The surface that the binder covered on its target, a nucleoside phosphorylase domain-containing protein from Planctomycetia, was a largely hydrophobic patch formed by two helices near the end of the chain. Beside it lay a charged stretch of helix and loop from near the chain's beginning.

The target sequence: MSAPREGGVAVLFALEREAAPFRRAVRGQKHVAVCVSGMGRARARRAAEQILRDPVPRLVIAAGFCGALVPALRVGDVVTSPRIITVDHLVTDPAEKRRLGETHDAVDMESSAIAEVCAGRGVAFRAVRAVSDTVDTALSPELARLLSGGNVSPLKACYALCFKPSLLGEFLRLARGTKLAARALAVALEGIVSTSATAAPATASPG

The starting design, a minibinder of 77 residues in three helices: MSEFERFLKSFKKAFGIIAKIMKEWYGDVDDEVLDKYLEDFLKKLADNPSESPEELFASFDEFDEFLEEYLKKKDEQ

Predicted complex (target, then binder):
């Protein structure tokens, strides 16, 4: 992980798959740091604490995928705080998605932990997430278990397919959705970091 | 022969399907490069069978990390 120059932007992702298109897009830009923390609040908190040690960035972005909680959101749509709720588990059940959708548009597993660290240090924070699955998408327990191990592995999916071939369609949809979401996320983040490079230190901003 | 060992034995027979899944997931790796790395990995697993699913999954994790590092280095050039 490259540290940003003083007053730069740090962008935290949970997964390499989320980060790769953006990292490619900002190659060589010394004012942007990219960090991959691993899935979940604990890993995200530790990464945020490390990024804030020195030099302190002027803006921290919690970036990555999110699940849609409302029907209007499609795969690849970009959502920002405060429309995002953070929970401690993968939300895989459409009924749970609709319940959470009464108060928020999208769900993730890391943003609030990073926000808390930034708030404690007086550092500007934004959550910028791309939808990887819609409100009507169900994720089977077998694939959810594989993802909750903190690393998404297509070879593990192949292993699971030997015991439950019906997972093939679900996995291919996941692969395509996350690819599209990661690319859309990179475009949105490029716009944000370009604008932030020319502005005074960031404060709470509209998405 | 365990379910796990049977799965490993059939892995070579299902190479086309496995390669298709891998190419969909790792679409930024050139198909020919991915085929080569996947063939080498599967041959290594076949020649040195894992004794448990935990060992197999560790090997999968190492291969995924290898591909992620490959892509990260390619992106830095």
């Amino acid at each position: 992980m490259s540290a940003p120059r003083e007053g730069g932007v740090a962008v935290l992702f949970a997964l390499e798959r989320e980060a790769a298109p953006f990292r490619r897009a900002v190659r060589g830009q010394k004012h942007v740091a990219v960090c991959v923390s691993g899935m979940g609040r604990a890993r995200a908190r530790r990464a945020a604490e490390q990024i804030l040690r020195d030099p302190v960035p002027r803006l921290v972005i919690a970036a990555g995928f999110c699940g849609a909680l409302v029907p209007a959101l499609r795969v690849g749509d970009v959502v920002t705080s405060p429309r995002i709720i953070t929970v401690d588990h993968l939300v895989t059940d459409p009924a749970e998605k609709r319940r959470l959708g009464e108060t928020h548009d999208a769900v993730d597993m890391e943003s609030s932990a990073i926000a808390e660290v930034c708030a404690g240090r007086g550092v500007a924070f934004r959550a910028v997430r791309a939808v990887s699955d819609t409100v009507d998408t169900a994720l089977s327990p077998e694939l959810a278990r594989l993802l909750s191990g903190g690393n998404v592995s297509p070879l593990k999916a192949c292993y699971a397919l030997c015991f439950k071939p019906s997972l093939l369609g679900e996995f291919l949809r996941l692969a395509r959705g996350t690819k599209l979401a990661a690319r859309a996320l990179a475009v949105a983040l490029e716009g944000i970091v370009s604008t932030s490079a020319t502005a005074a230190p960031a404060t709470a901003s509209p998405g | 022969m365990s379910e796990f060992e049977r799965f490993l034995k059939s892995f070579k027979k299902a190479f086309g399907i496995i390669a298709k899944i891998m190419k969909e997931w790792y679409g930024d790796v050139d198909d020919e490069v991915l085929d080569k790395y996947l063939e080498d990995f599967l041959k290594k697993l076949a020649d040195n069978p894992s004794e448990s699913p935990e060992e197999l999954f560790a090997s999968f994790d190492e291969f995924d990390e290898f591909l992620e590092e490959y892509l990260k280095k390619k992106d830095e050039q």

All structures and binding outcomes here were predictions, with no experimental measurements behind them.

At the outset, the binder's first helix lay across target residues including Pro154, Cys158, Cys162 and Phe171. Its second helix touched the target's Leu155, and its third ran past Tyr159, Lys156 and Ser153 toward Arg24 and Arg27. Each mutant was made from the best design so far and compared with it.

The first mutant, aspartate 75 to alanine, was predicted to outperform the starting design. Near the end of the third helix, Asp75 had formed a salt bridge with the target's Arg24 and a backbone hydrogen bond to Arg27. Alanine rested against the target's Glu16 instead, while the binder's Tyr26 gained contact with Glu16 and Arg17, and its Tyr37 with Pro154. Removing a negative charge may have let the binder settle nearer the acidic Glu16. The change was carried forward.

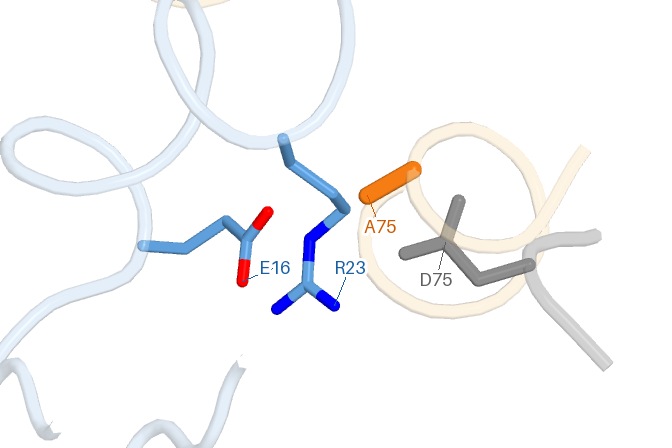
Aspartate 75 to alanine beside the target's Glu16 and Arg23, with the old binder laid onto the new pose, the old side chain gray, the new one orange and target residues blue. Here and below, any dashes link polar atoms that lie close in one sampled model; the description keeps to bonds found in a majority of the models.

Relative to the best design so far, alanine 14 to tyrosine weakened the predicted association. In the first helix, Ala14 had touched the target's Cys158 and Leu161, but tyrosine found no lasting partner. The binder shifted, its Phe11 leaving Leu155 and Cys158 while its Glu3 and Arg6 met Phe163. The ring apparently was not accommodated in this design, and alanine stayed.

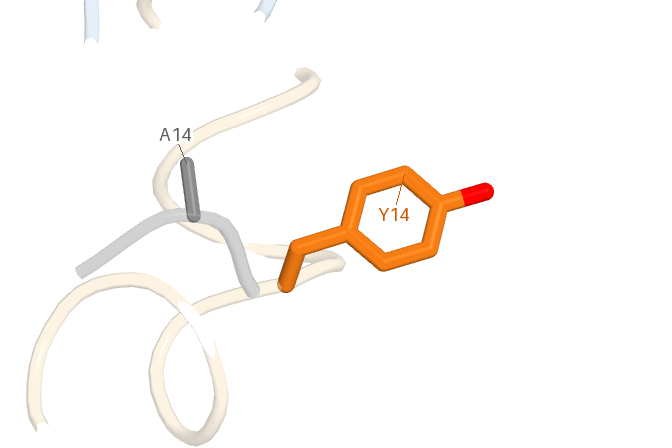
Alanine 14 to tyrosine, with the old binder laid onto the new pose and no target residue near enough to draw.

By the model's reckoning, the methionine 22 to glutamine mutant was a far weaker binder. Met22, in the first helix, had lain against the target's Pro154, and without it the binder could not be placed reliably. Glutamine is similar in length but ends in an amide that needs hydrogen bonds, which a proline ring cannot supply. That mismatch was the likely cost.

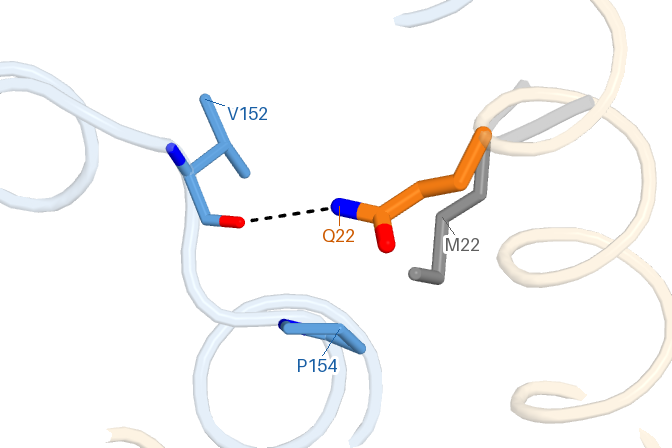
Methionine 22 to glutamine, with the target's Val152 and Pro154.

The predicted effect of leucine 56 to isoleucine was neutral. Neither side chain held a steady contact with the target from this third-helix position, so little seemed to depend on its branching. Farther along, the binder's Glu68 gained a hydrogen bond to Asn151 and its Glu76 a salt bridge with Arg23, while Ala75 left Glu16. These brought no net advantage, and leucine was kept.

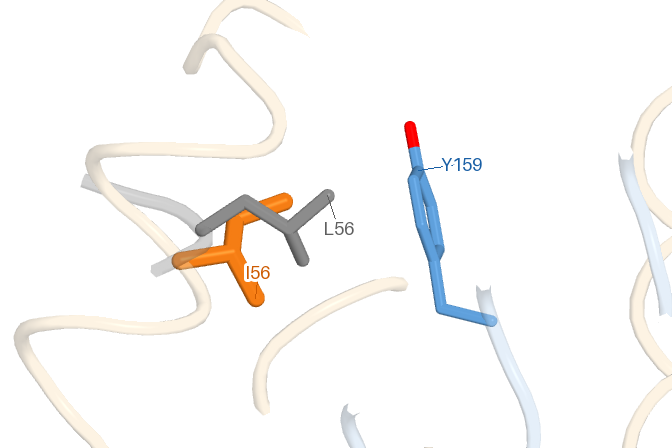
Leucine 56 to isoleucine, with the target's Tyr159.

With phenylalanine 7 changed to tryptophan, the complex was expected to form about as readily. Early in the first helix, Phe7 had touched the target's Tyr159, Cys162 and Phe163, whereas tryptophan retained only Cys162. Either aromatic ring was evidently tolerated, although the contacts did not explain why the losses cost so little. Phenylalanine remained.

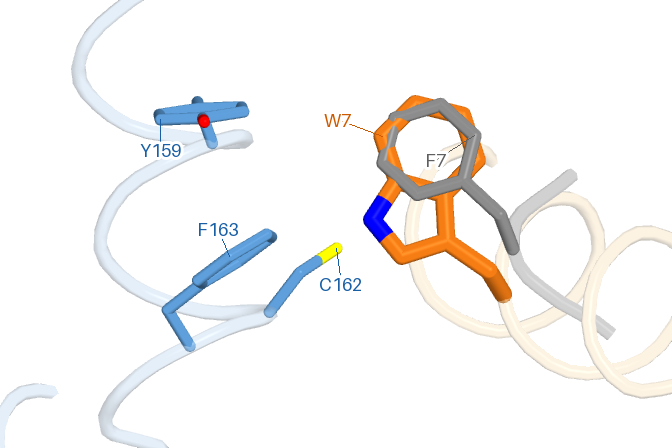
Phenylalanine 7 to tryptophan, with the target's Tyr159, Cys162 and Phe163.

For tyrosine 26 to proline, the prediction came down to much poorer binding. Tyr26 had leaned on the target's Glu16 and Arg17 from the end of the first helix, and the mutant had no dependable placement. Proline removes the ring, restricts the backbone and lacks the amide hydrogen used in helical hydrogen bonds. Lost contact, a distorted helix or both could have been responsible.

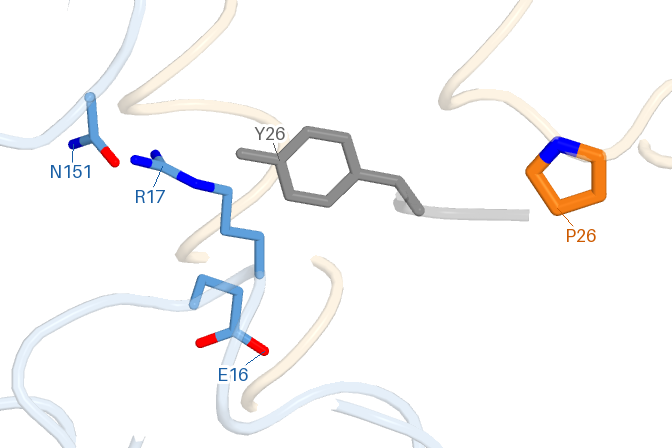
Tyrosine 26 to proline, laid onto the earlier design's pose, with the target's Glu16, Arg17 and Asn151.

The phenylalanine 60 to glutamate mutant was predicted to fall far short of the best design so far. Phe60, in the third helix, had rested on the target's Leu155, and with glutamate the model found no convincing arrangement of the complex. A carboxylate is costly to strip of water beside a leucine, and the target's nearby Lys156 apparently did not compensate.

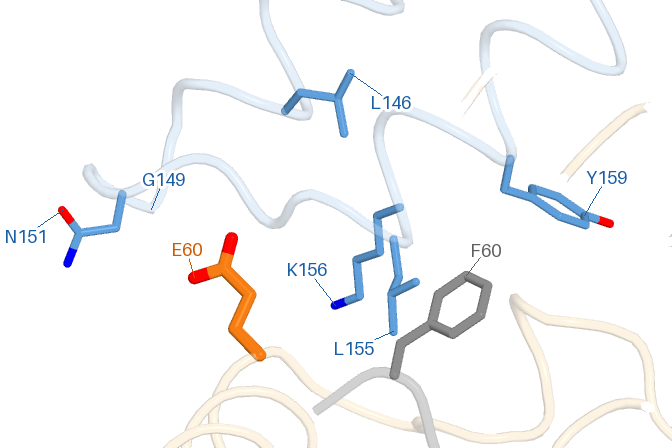
Phenylalanine 60 to glutamate, laid onto the earlier design's pose, with target residues including Leu155, Lys156 and Tyr159.

Changing isoleucine 18 to tryptophan greatly weakened the modelled association. From the first helix, Ile18 had nestled among the target's Pro154, Ala157, Cys158, Leu161 and Phe171. The mutant's position on the target became uncertain. Tryptophan is hydrophobic too, so the likely problem was shape: its broad, rigid ring system could not fit a space that suited isoleucine.

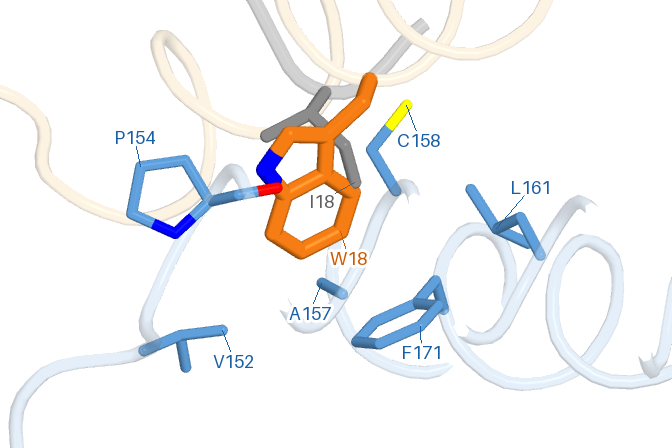
Isoleucine 18 to tryptophan, with target residues including Pro154, Cys158, Leu161 and Phe171.

The model judged the phenylalanine 15 to alanine mutant a much weaker binder. Phe15, also in the first helix, had touched the target's Cys158, which alanine did not reach. The binder moved: its Ser10 and Ile21 found new contacts, but Phe11 lost Leu155 and Tyr159, and Ala14 lost Cys158. The ring may have braced the whole helix in position, beyond making its own contact.

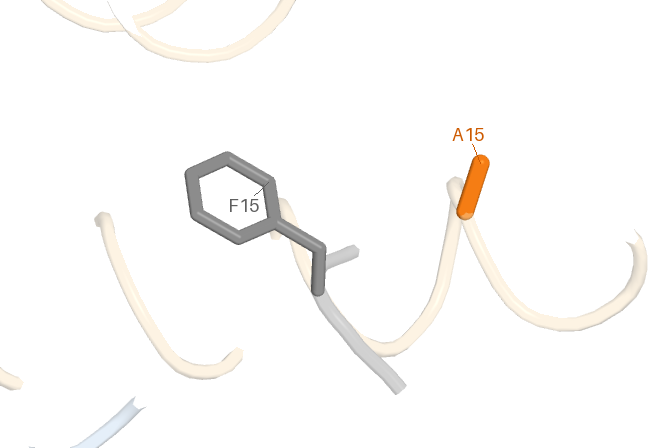
Phenylalanine 15 to alanine, with the old binder laid onto the new pose and no target residue near enough to draw.

The computed effect of phenylalanine 60 to alanine was an improvement. Alanine touched the target's Leu155 just as phenylalanine had, so the contacts alone did not explain the gain. Taken with the glutamate mutant, the result suggested that this position needed a nonpolar group but no bulk, perhaps because the ring had crowded the interface. Ala60 joined Ala75 in the best design so far.

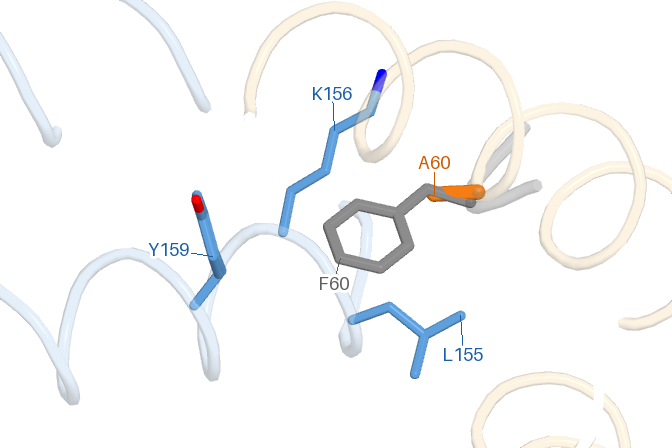
Phenylalanine 60 to alanine, with the target's Leu155, Lys156 and Tyr159.

When leucine 38 was changed to glutamine, the complex was predicted to form about as readily as before. Neither residue at this second-helix position engaged the target consistently. A polar amide was probably tolerated here, unlike at position 22, because it displaced no hydrophobic contact with the target. The change was not adopted.

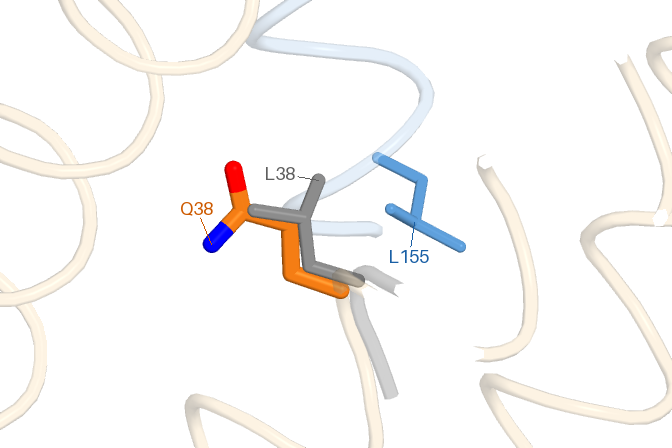
Leucine 38 to glutamine, with the target's Leu155.

For alanine 14 to tyrosine, now made alongside Ala60, the predicted result was improved binding. Tyrosine kept alanine's contacts with the target's Cys158 and Leu161 and extended to Cys162, although the binder's Ile18 lost Leu161 and its Ala75 lost Glu16. The same change had been unfavorable with Phe60, the only other difference in sequence. Shrinking residue 60 may have given the binder the freedom to seat the ring on this hydrophobic surface. Tyr14 was carried forward.

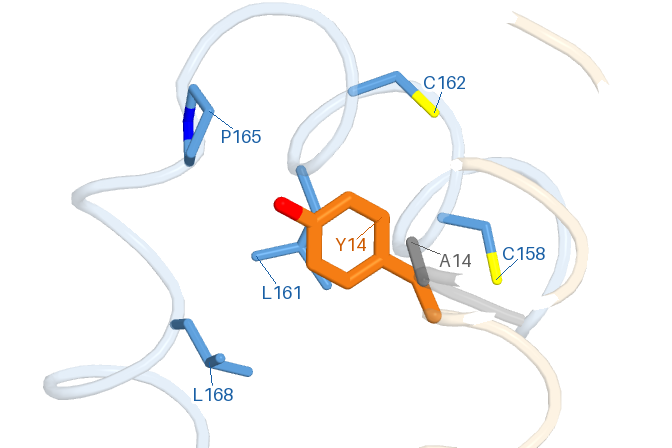
Alanine 14 to tyrosine, with the target's Cys158, Leu161, Cys162, Pro165 and Leu168.

The tyrosine 37 to arginine mutant was predicted to underperform the best design so far by a wide margin. From the second helix, Tyr37 had covered the target's Pro154 and Leu155 and hydrogen-bonded to the backbone of Leu155. Arginine preserved none of this, and the binder shifted, losing contacts made by its Phe11, Ile17 and Tyr26 while Trp25 gained others. A flexible, charged side chain was probably a poor substitute for a ring that combined nonpolar surface with a well-placed hydroxyl.

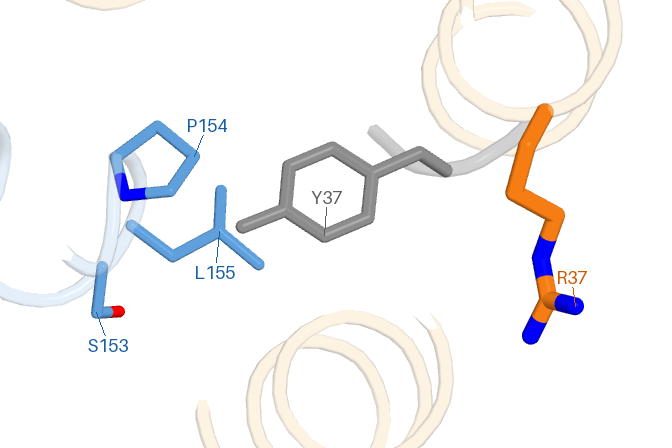
Tyrosine 37 to arginine, with the target's Ser153, Pro154 and Leu155.

Compared with the best design so far, lysine 74 to glutamine weakened the predicted association. Neither residue, late in the third helix, kept in touch with the target, so the contacts offered no explanation. An effect on the helix itself or on overall charge was possible. Lysine was retained.

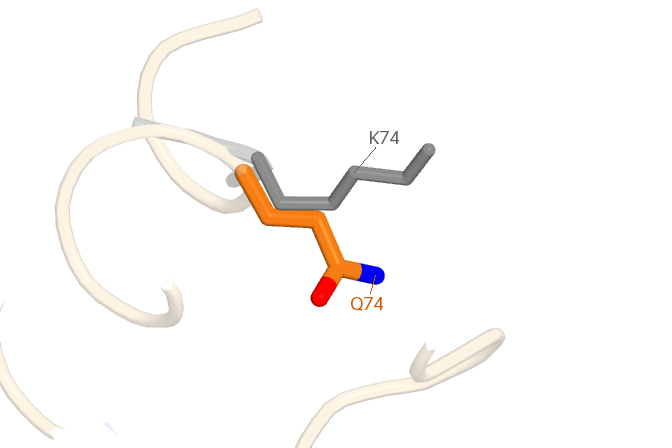
Lysine 74 to glutamine, with no target residue near enough to draw.

In the model's estimation, the glutamate 68 to histidine mutant bound about as well as the best design so far. Glu68, in the third helix, had both lain against and hydrogen-bonded to the target's loop residue Asn151. Histidine kept the hydrogen bond, suggesting that a polar partner sufficed and a negative charge was unnecessary. Glutamate stayed.

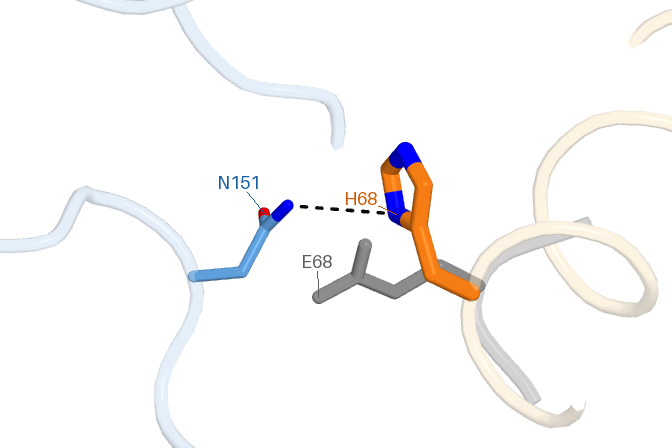
Glutamate 68 to histidine, with the target's Asn151.

The effect of tyrosine 14 to asparagine was a large reduction in predicted binding. Asparagine held none of the ring's contacts with the target's Cys158, Leu161 and Cys162. The binder slid, its Phe11 losing Cys158, Tyr159 and Cys162 as its Glu3 met Tyr159 and Phe163. Alanine and tyrosine had each been able to sit here, so asparagine's polarity and weak helix preference were likelier causes than its smaller size.

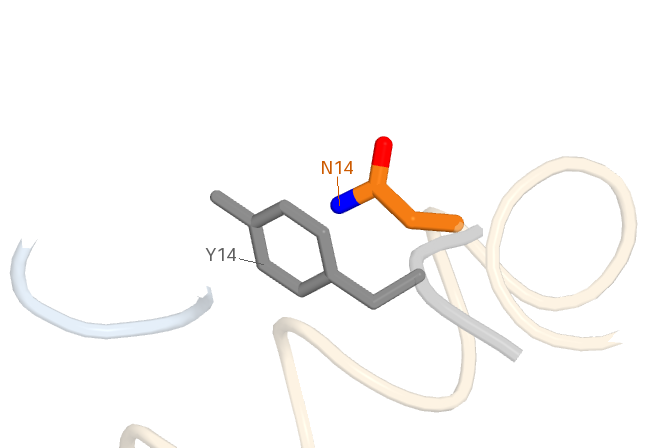
Tyrosine 14 to asparagine, with the old binder laid onto the new pose and no target residue near enough to draw.

With alanine 75 changed to glutamine, the complex was expected to form about as easily. Ala75 by now touched the target's Arg23, and the longer glutamine reached Glu16 as well, to no clear benefit. That both neutral residues served fitted the idea that the earlier gain came from removing aspartate's charge. Alanine was kept.

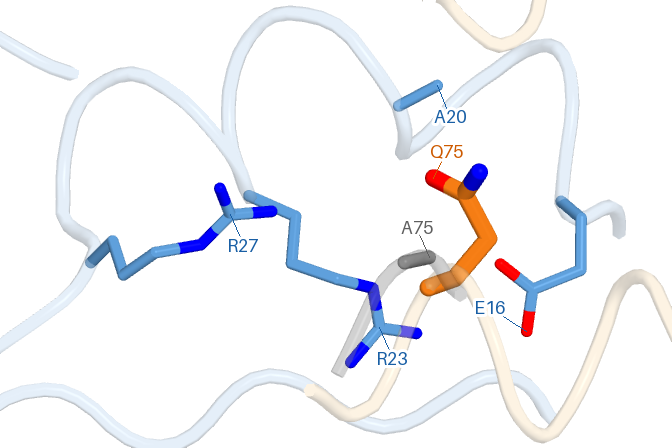
Alanine 75 to glutamine, with the target's Glu16, Ala20, Arg23 and Arg27.

The best design overall carried aspartate 75 to alanine, phenylalanine 60 to alanine and alanine 14 to tyrosine. It was predicted to bind far better than the starting design, with a confidently modelled interface.

Its sequence: MSEFERFLKSFKKYFGIIAKIMKEWYGDVDDEVLDKYLEDFLKKLADNPSESPEELFASADEFDEFLEEYLKKKAEQ

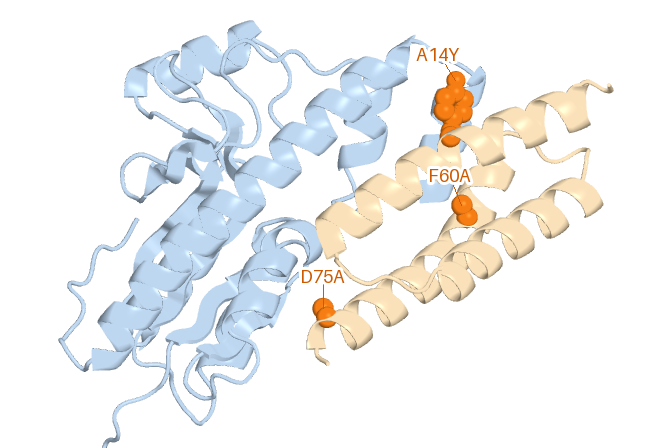
The whole final complex, with the target pale blue, the binder pale orange and the side chains that differ from the start as orange spheres.

For this target, the predictions favored closely fitted hydrophobic side chains over the stretch from Pro154 to Phe163 and the neighboring Phe171. The binder's first helix supplied most of them: an aromatic ring at position 7, Phe11 and Phe15 against Cys158, a compact aliphatic residue at 18, and nonpolar Met22 on Pro154. Tyr37 added a ring and a hydrogen bond at Leu155, and Tyr26 met Glu16 and Arg17. Position 60 did best small and nonpolar, and tyrosine at 14 was favored only in its company.

Around the rim, the predictions favored a neutral residue at binder position 75 and keeping Lys74, and accepted either hydrogen-bonding residue tried at 68. The binder's Glu24 and Asp61 formed salt bridges with Lys179 and Lys156, though their worth was untested. The changes to avoid, by these predictions, were polar or charged replacements at 14, 22, 37 and 60, excess bulk at 18, loss of the ring at 15, and proline at 26.